# Side-chain swaps in a minibinder against arsenate reductase

The target was arsenate reductase (glutaredoxin) from Riemerella columbina: MKTTLYHNNRCSKSRCALDYLKEHESNVEVVDLLKDNITKSQLEEVLSLLNMKPSELIRTSDKYFKDNFEQKEYSEEDYLNIMLEHPRLIQRPIVVKNNKAAIGRPLERVIEIL

The starting binder was a helical design of 69 residues: SEEDQVEDLRDQIADNLYYIYDERLAKSKGSKEDKKFFKEIEKQIERVEKGDDRALAKQLRRILKKKNQ

Co-folded model of the target and the binder:
Amino acid sequence: MKTTLYHNNRCSKSRCALDYLKEHESNVEVVDLLKDNITKSQLEEVLSLLNMKPSELIRTSDKYFKDNFEQKEYSEEDYLNIMLEHPRLIQRPIVVKNNKAAIGRPLERVIEIL
Amino acid sequence: SEEDQVEDLRDQIADNLYYIYDERLAKSKGSKEDKKFFKEIEKQIERVEKGDDRALAKQLRRILKKKNQ
Repeated sequence: MKTTLYHNNRCSKSRCALDYLKEHESNVEVVDLLKDNITKSQLEEVLSLLNMKPSELIRTSDKYFKDNFEQKEYSEEDYLNIMLEHPRLIQRPIVVKNNKAAIGRPLERVIEIL
Repeated sequence: SEEDQVEDLRDQIADNLYYIYDERLAKSKGSKEDKKFFKEIEKQIERVEKGDDRALAKQLRRILKKKNQ
């Protein structure tokens, strides 16, 4: 049974989730949001399993977003595309297992789906 | 909860510090000012990530109150 972690190594919560998964799960796939290309299919699956809209998953309050994007309301499709092009703006960590997903804030939300 | 909001703000600040670090690094030619800047940013990231600084926690709560206004 595969467990997928959408990971950002610069995020302490994401590192905490990775450590937990490596200790307690037998088959962990790590998608590094800073180095790997997250696919549209992957992001759409995550949003569906989390029951979230792109506007709810994207980090619009970050300095990176404020410096590179206009401060206006974007369409949900625009937010999706922004996250695909700028994966650092995706909330993390995200864990997917058994057609369930959780954002590991706090880690207990991840544990509940394992 | 307020604790969850503080932790989210802490993460946001750390991410902003990494972004500032990367932007300066891309333009840097290795000056003494740049090296001092990088060491200071690394120090700030470490403090933010440890999460046990009560003075910082007070500052974060103040920022949250201002942001919610």

The target site was rich in positive charge, including R10, K13, R15, R59, K63, R88, R92 and R105, with acidic D62 and D67 among them. The binder faced it mainly with helix 1.

All structures and outcomes here came from computation, not from an assay. Each candidate was made from the incumbent, the best design so far, and compared with it.

## Y19L

Binder Y19, on helix 1, lay against target K63, Y64, D67 and R88 and hydrogen-bonded to D67. With leucine, predicted binding was weaker, and the swap was dropped. No reliable pose emerged, but leucine probably could not replace the broad ring and its hydroxyl.

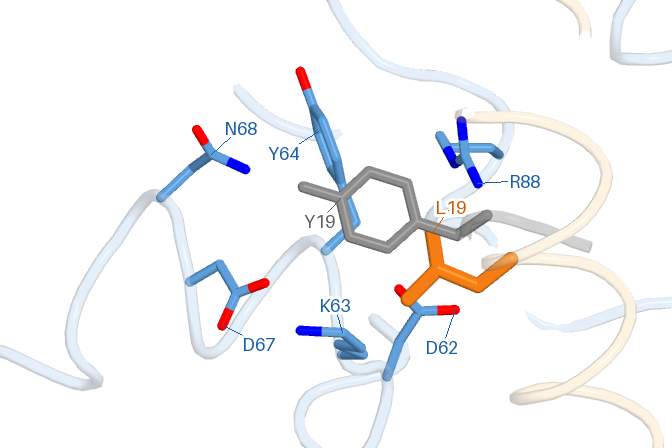
Y19L is shown near target K63, Y64, D67 and R88, with the old side chain gray, the new one orange and target residues blue. Here and below, any dashes link polar atoms that lie close in one sampled model; only those that persist from model to model count as bonds in the text.

## D15S

Binder D15, on helix 1, formed a salt bridge with target R92 but sat close to the negative charge of D62. Serine was strongly favored by the calculation and entered the incumbent. It hydrogen-bonded to target D62, while binder E49 gained contact with target S12. Replacing repulsion with a hydrogen bond apparently outweighed the lost salt bridge.

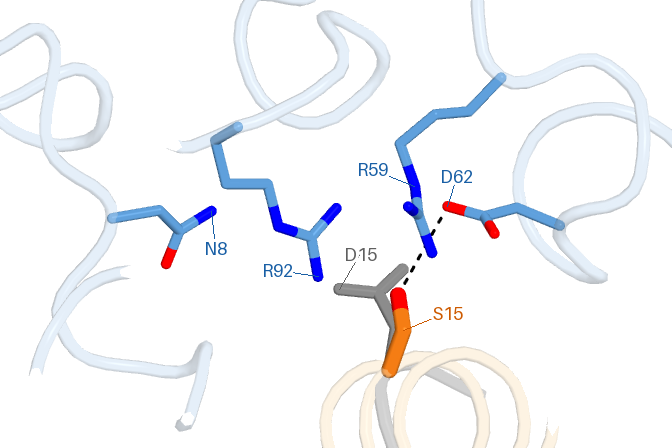
D15S is shown with target N8, R59, D62 and R92.

## E7M and Y19R

On helix 1, binder E7 lay against target K13 in a salt bridge, and Y19 covered the patch around target Y64. Predicted binding fell sharply, leaving no dependable pose. Removing an acid and adding arginine probably suited this basic surface poorly, though neither effect was isolated.

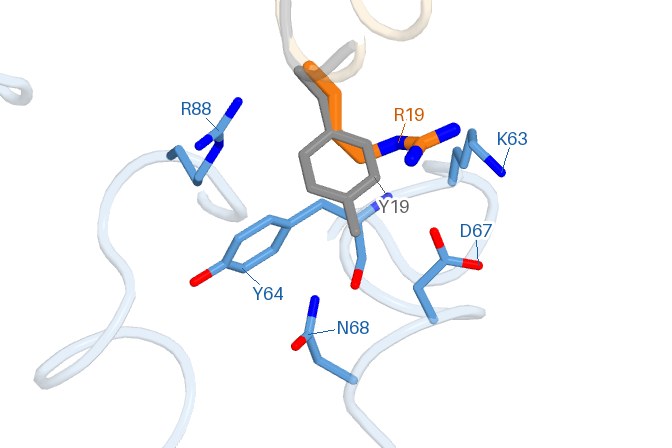
Y19R is overlaid on the earlier pose beside target K63, Y64, D67 and R88.

## D4E and K67L

Neither binder D4 on helix 1 nor K67 on helix 3 touched the target consistently. The pair was predicted to stabilize the complex, and both swaps were carried forward. E4 grazed target P106, and L67 grazed target K63. Longer reach or less positive charge near K63 may have helped, but such faint contacts explained little.

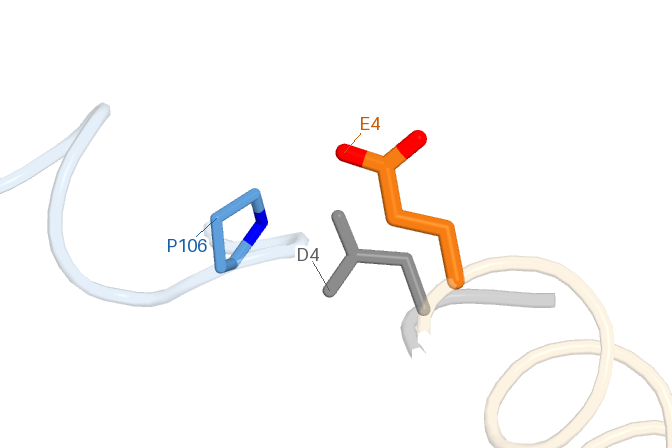
D4E is shown with target P106.

## E46R

Binder E46, on helix 2, had no lasting target contact. Predicted binding was essentially unchanged, so the incumbent stayed. Arginine found no partner either, which probably explained why charge reversal was tolerated.

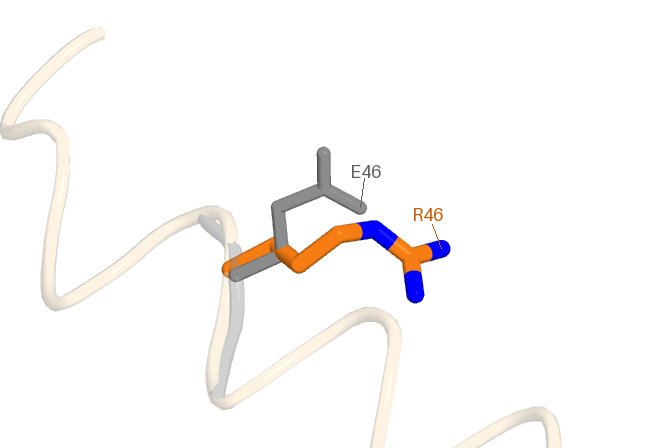
E46R is shown with no target residue close enough to draw.

## Q12A and L67Q

Binder Q12, on helix 1, brushed target R59 and S61, as L67 did target K63. The calculation strongly disfavored this candidate. Neither replacement held a contact. Binder D11 also lost its packing against target R105, while target K63 lost its backbone hydrogen bond with binder N16 and its contact with binder I20. One or both original residues may have steadied the wider interface.

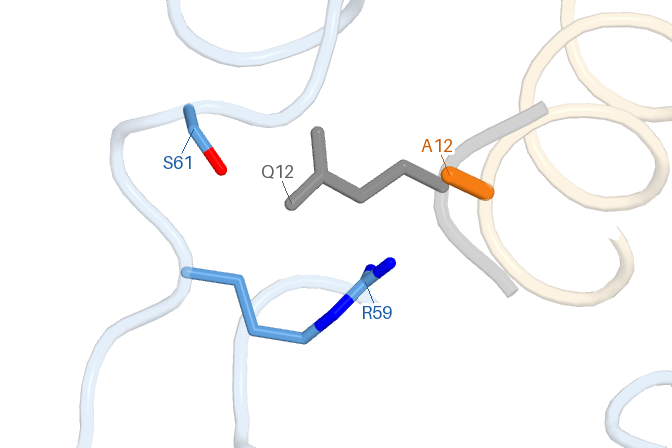
Q12A is shown with target R59 and S61.

## A26K

Binder A26, on helix 1, made no persistent target contact. Lysine left predicted binding about level and was not kept. It did not engage the target either, and binder E49 lost contact with target S12 at no evident cost.

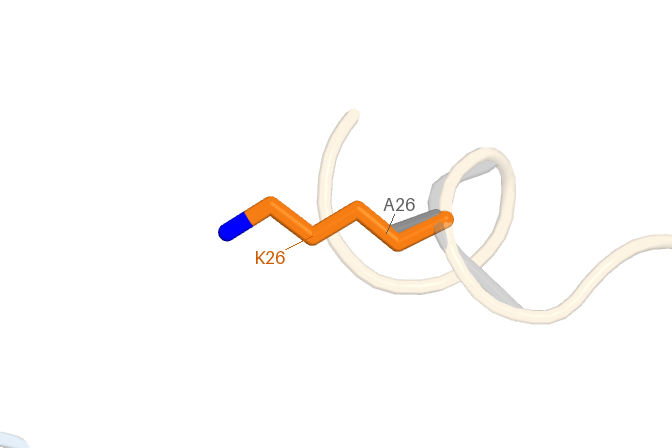
A26K is shown with no target residue within drawing range.

## Y18Q and Y19L

Binder Y18, on helix 1, rested against target R10, and Y19 against target K63, Y64 and D67. Replacing both was predicted to destabilize the complex greatly. No trustworthy pose resulted, but losing two rings suited to lying along arginine and lysine chains was a plausible cause.

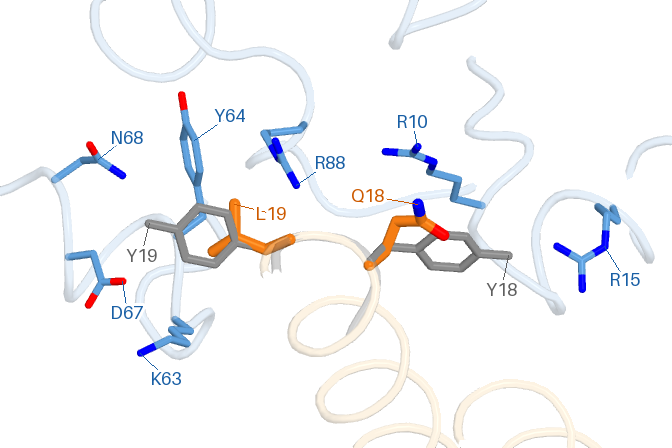
Y18Q and Y19L are overlaid on the earlier pose near target R10, K63, Y64 and D67.

## Y18E and D22A

Binder Y18 leaned on target R10, while D22, a helical turn along, formed salt bridges with target R10 and R88. Predicted binding was far weaker, and the pose was uncertain. The new glutamate apparently could not make up for losing the ring and the existing acid together.

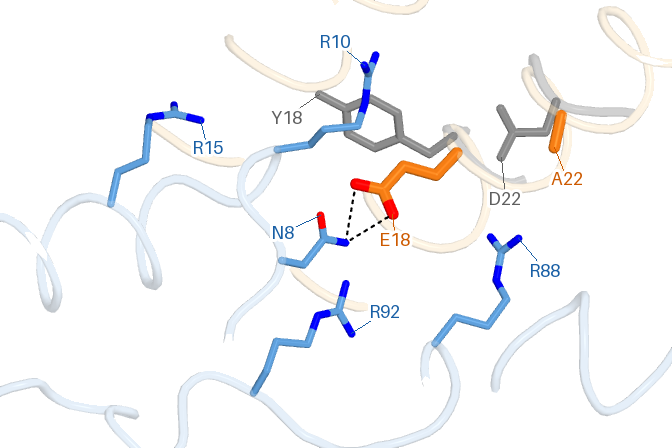
Y18E and D22A are shown with target R10, R15, R88 and R92.

## Y19H

Binder Y19 contacted target K63 and Y64 and both packed against and hydrogen-bonded to D67. Histidine was heavily disfavored by the calculation. It kept these interactions except the packing against D67, but binder E7 lost its salt bridge to target K13, and binder E49 its contact with target S12. The smaller ring may have reached its partners at the expense of fit elsewhere.

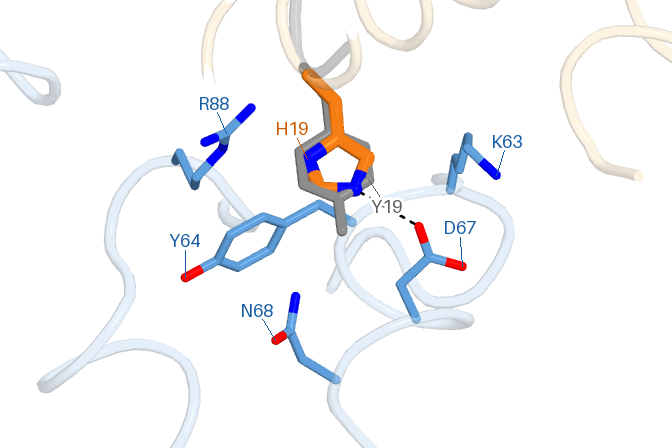
Y19H is shown with target K63, Y64 and D67.

## S15Y and Y18E

Binder S15 hydrogen-bonded to target D62, and Y18 lay along target R10. Together the swaps made predicted binding much weaker.

The binder shifted. Y15 pressed against target R59, D62, R92 and R105, hydrogen-bonding to R105 and the R92 backbone, while E18 engaged target N8, C11 and R92. However, salt bridges from binder E7 to target K13 and from binder D11 to target R59 vanished, and binder E23 approached the like-charged target D67. The new contacts seemingly did not repay that disruption.

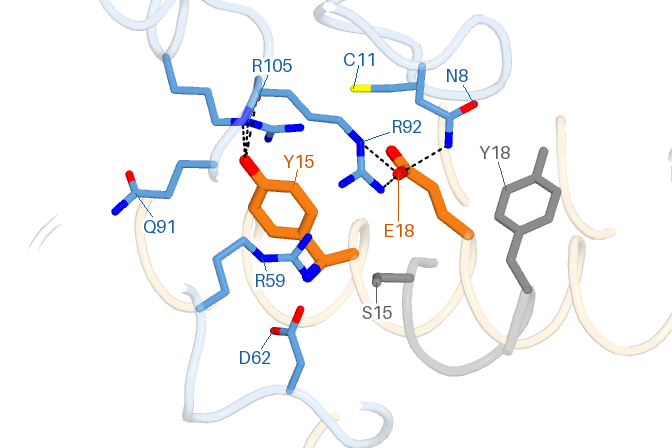
S15Y and Y18E are shown with target N8, C11, R59, D62, R92 and R105.

## I20Y and E49D

Binder I20, on helix 1, touched target K63, while E49, on helix 2, touched target S12 and paired with R15. The calculation predicted a large destabilization. Y20 still met K63 and D49 still paired with R15, but the S12 contact disappeared. Target R88 also traded its salt bridge with binder D22 for hydrogen bonding to binder S15. Extra bulk, a shorter acid or both may have disturbed the fit.

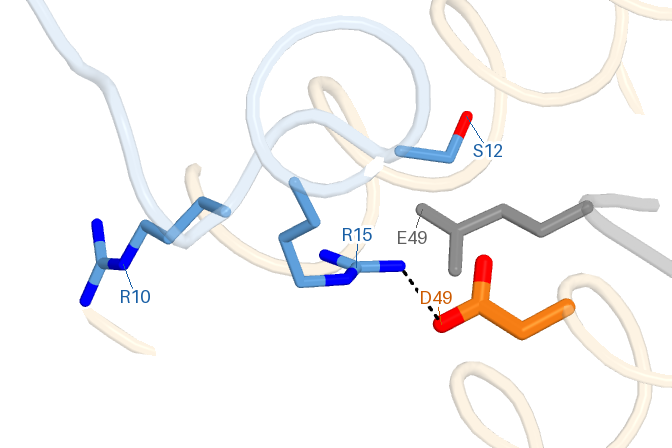
E49D is shown with target R10, S12 and R15.

## D11F and E49V

Binder D11, on helix 1, formed salt bridges with target R59, R92 and R105, as E49 did with target R15. Predicted binding dropped steeply, and no pose could be trusted. The hydrophobic replacements probably left these arginines without countercharges, though the share of each swap was unknown.

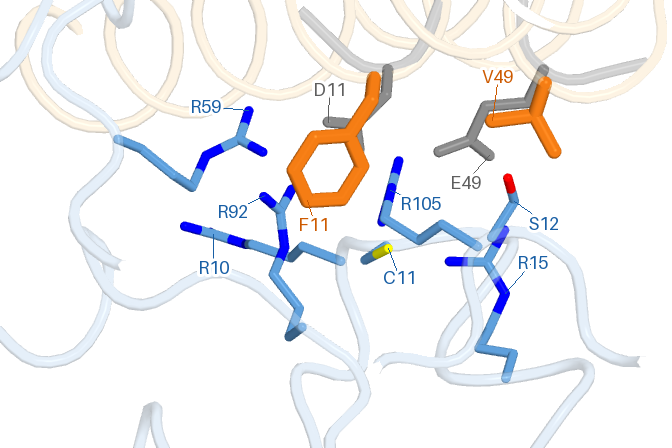
D11F and E49V are overlaid on the earlier pose near target R15, R59, R92 and R105.

## N16L

Binder N16, on helix 1, sat against target K63 and hydrogen-bonded to its backbone. Leucine was predicted to destabilize the complex severely and gave no reliable pose. Its side chain is similar in size but cannot hydrogen-bond, suggesting that the amide mattered.

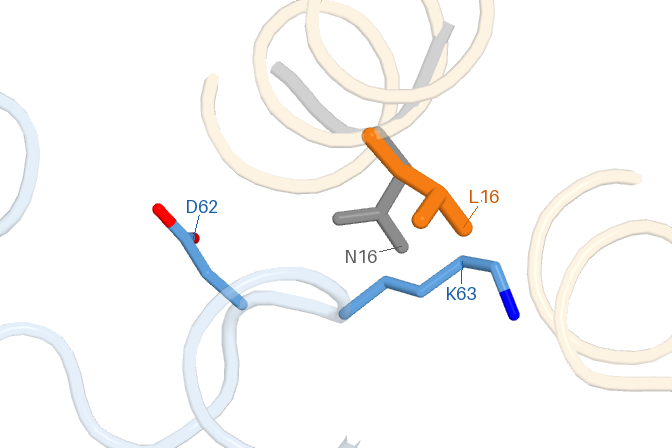
N16L is overlaid on the earlier pose beside target D62 and K63.

## L67E

Binder L67 made only glancing contact with target K63. Glutamate was disfavored by the calculation. It formed no lasting contact, even with that lysine, although binder Q12 gained a hydrogen bond to target D62. Leucine's nonpolar touch may have been useful, but the contacts gave no clear explanation.

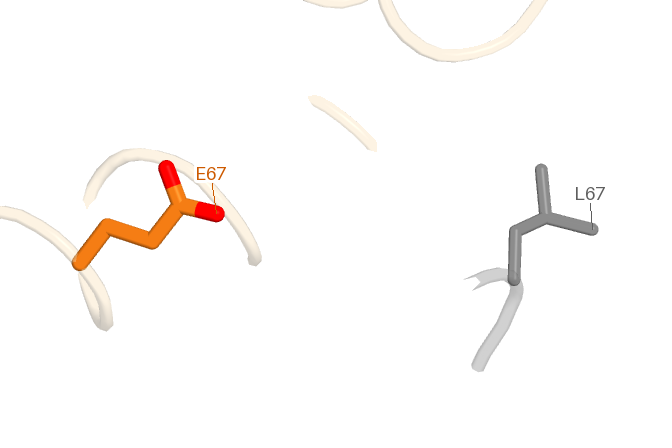
L67E is shown with the old binder overlaid on the new pose and no target residue near enough to draw.

## N16Y

Binder N16 held target K63 through packing and a backbone hydrogen bond. With tyrosine, predicted binding was far weaker. The ring touched K63 without that bond, and binder I20, D22 and E49 lost contacts with target K63, R88 and S12, respectively. As with leucine, the missing amide was a likely cause, perhaps compounded here by bulk.

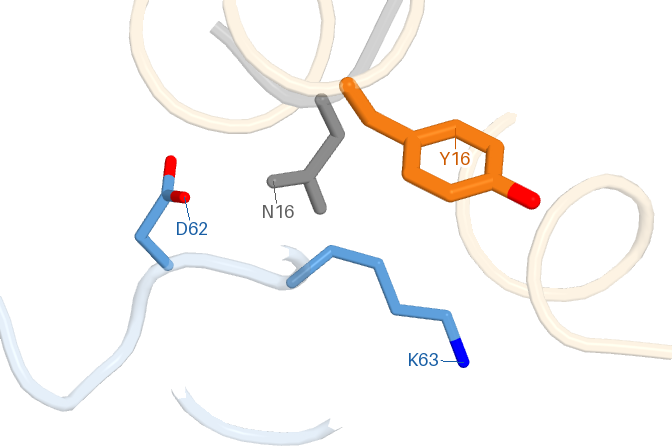
N16Y is shown with target D62 and K63.

## S15N and L67F

Binder S15 hydrogen-bonded to target D62, and L67 skimmed target K63. This pair was strongly disfavored by the calculation. N15 hydrogen-bonded to target D62 and R92, F67 still skimmed K63, and binder E49 lost contact with target S12. These changes did not explain so large a drop, though either bigger side chain might have fitted poorly.

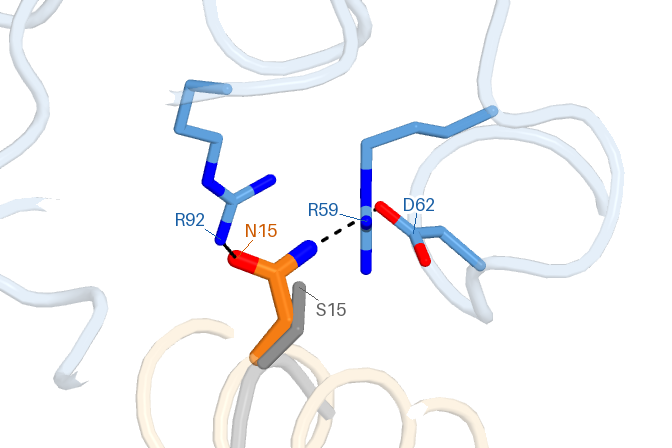
S15N is shown with target R59, D62 and R92.

## The final design: D4E, D15S and K67L

The best design, with predicted binding far stronger than at the start, was: SEEEQVEDLRDQIASNLYYIYDERLAKSKGSKEDKKFFKEIEKQIERVEKGDDRALAKQLRRILKKLNQ

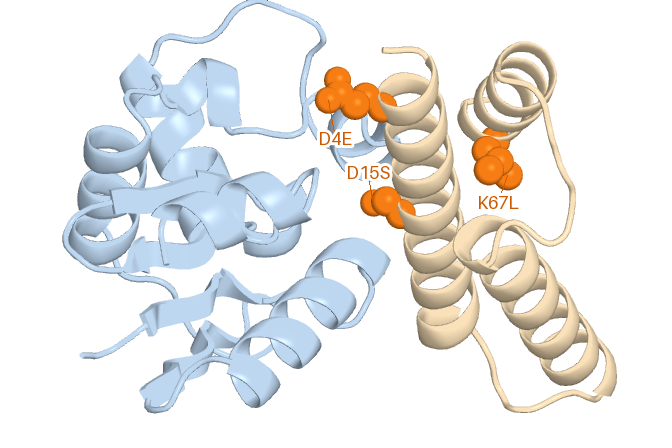
The final complex is shown with the target pale blue, the binder pale orange and side chains changed from the start as orange spheres.

The predictions favored binder acids placed against the target's basic residues: E7 at K13, D11 at R59, R92 and R105, D22 at R10 and R88, and E49 at R15. Binder position 15 was the exception, where a small, neutral hydrogen-bond donor suited the neighboring target D62.

They also favored keeping binder Y18 against target R10, binder Y19 across target K63, Y64 and D67, and binder N16's amide and nonpolar I20 at target K63. Single swaps supported Y19 and N16 directly, whereas evidence for Y18, I20 and the acids came from paired swaps. At the edge, binder position 67 did better with leucine than glutamate, while positions 26 and 46 tolerated the swaps tried.

The calculations argued against replacing binder Y19 or N16, stripping away paired acids, or placing an acid beside target D62, and less directly against enlarging S15. Extra contacts alone were no guarantee of stronger predicted binding.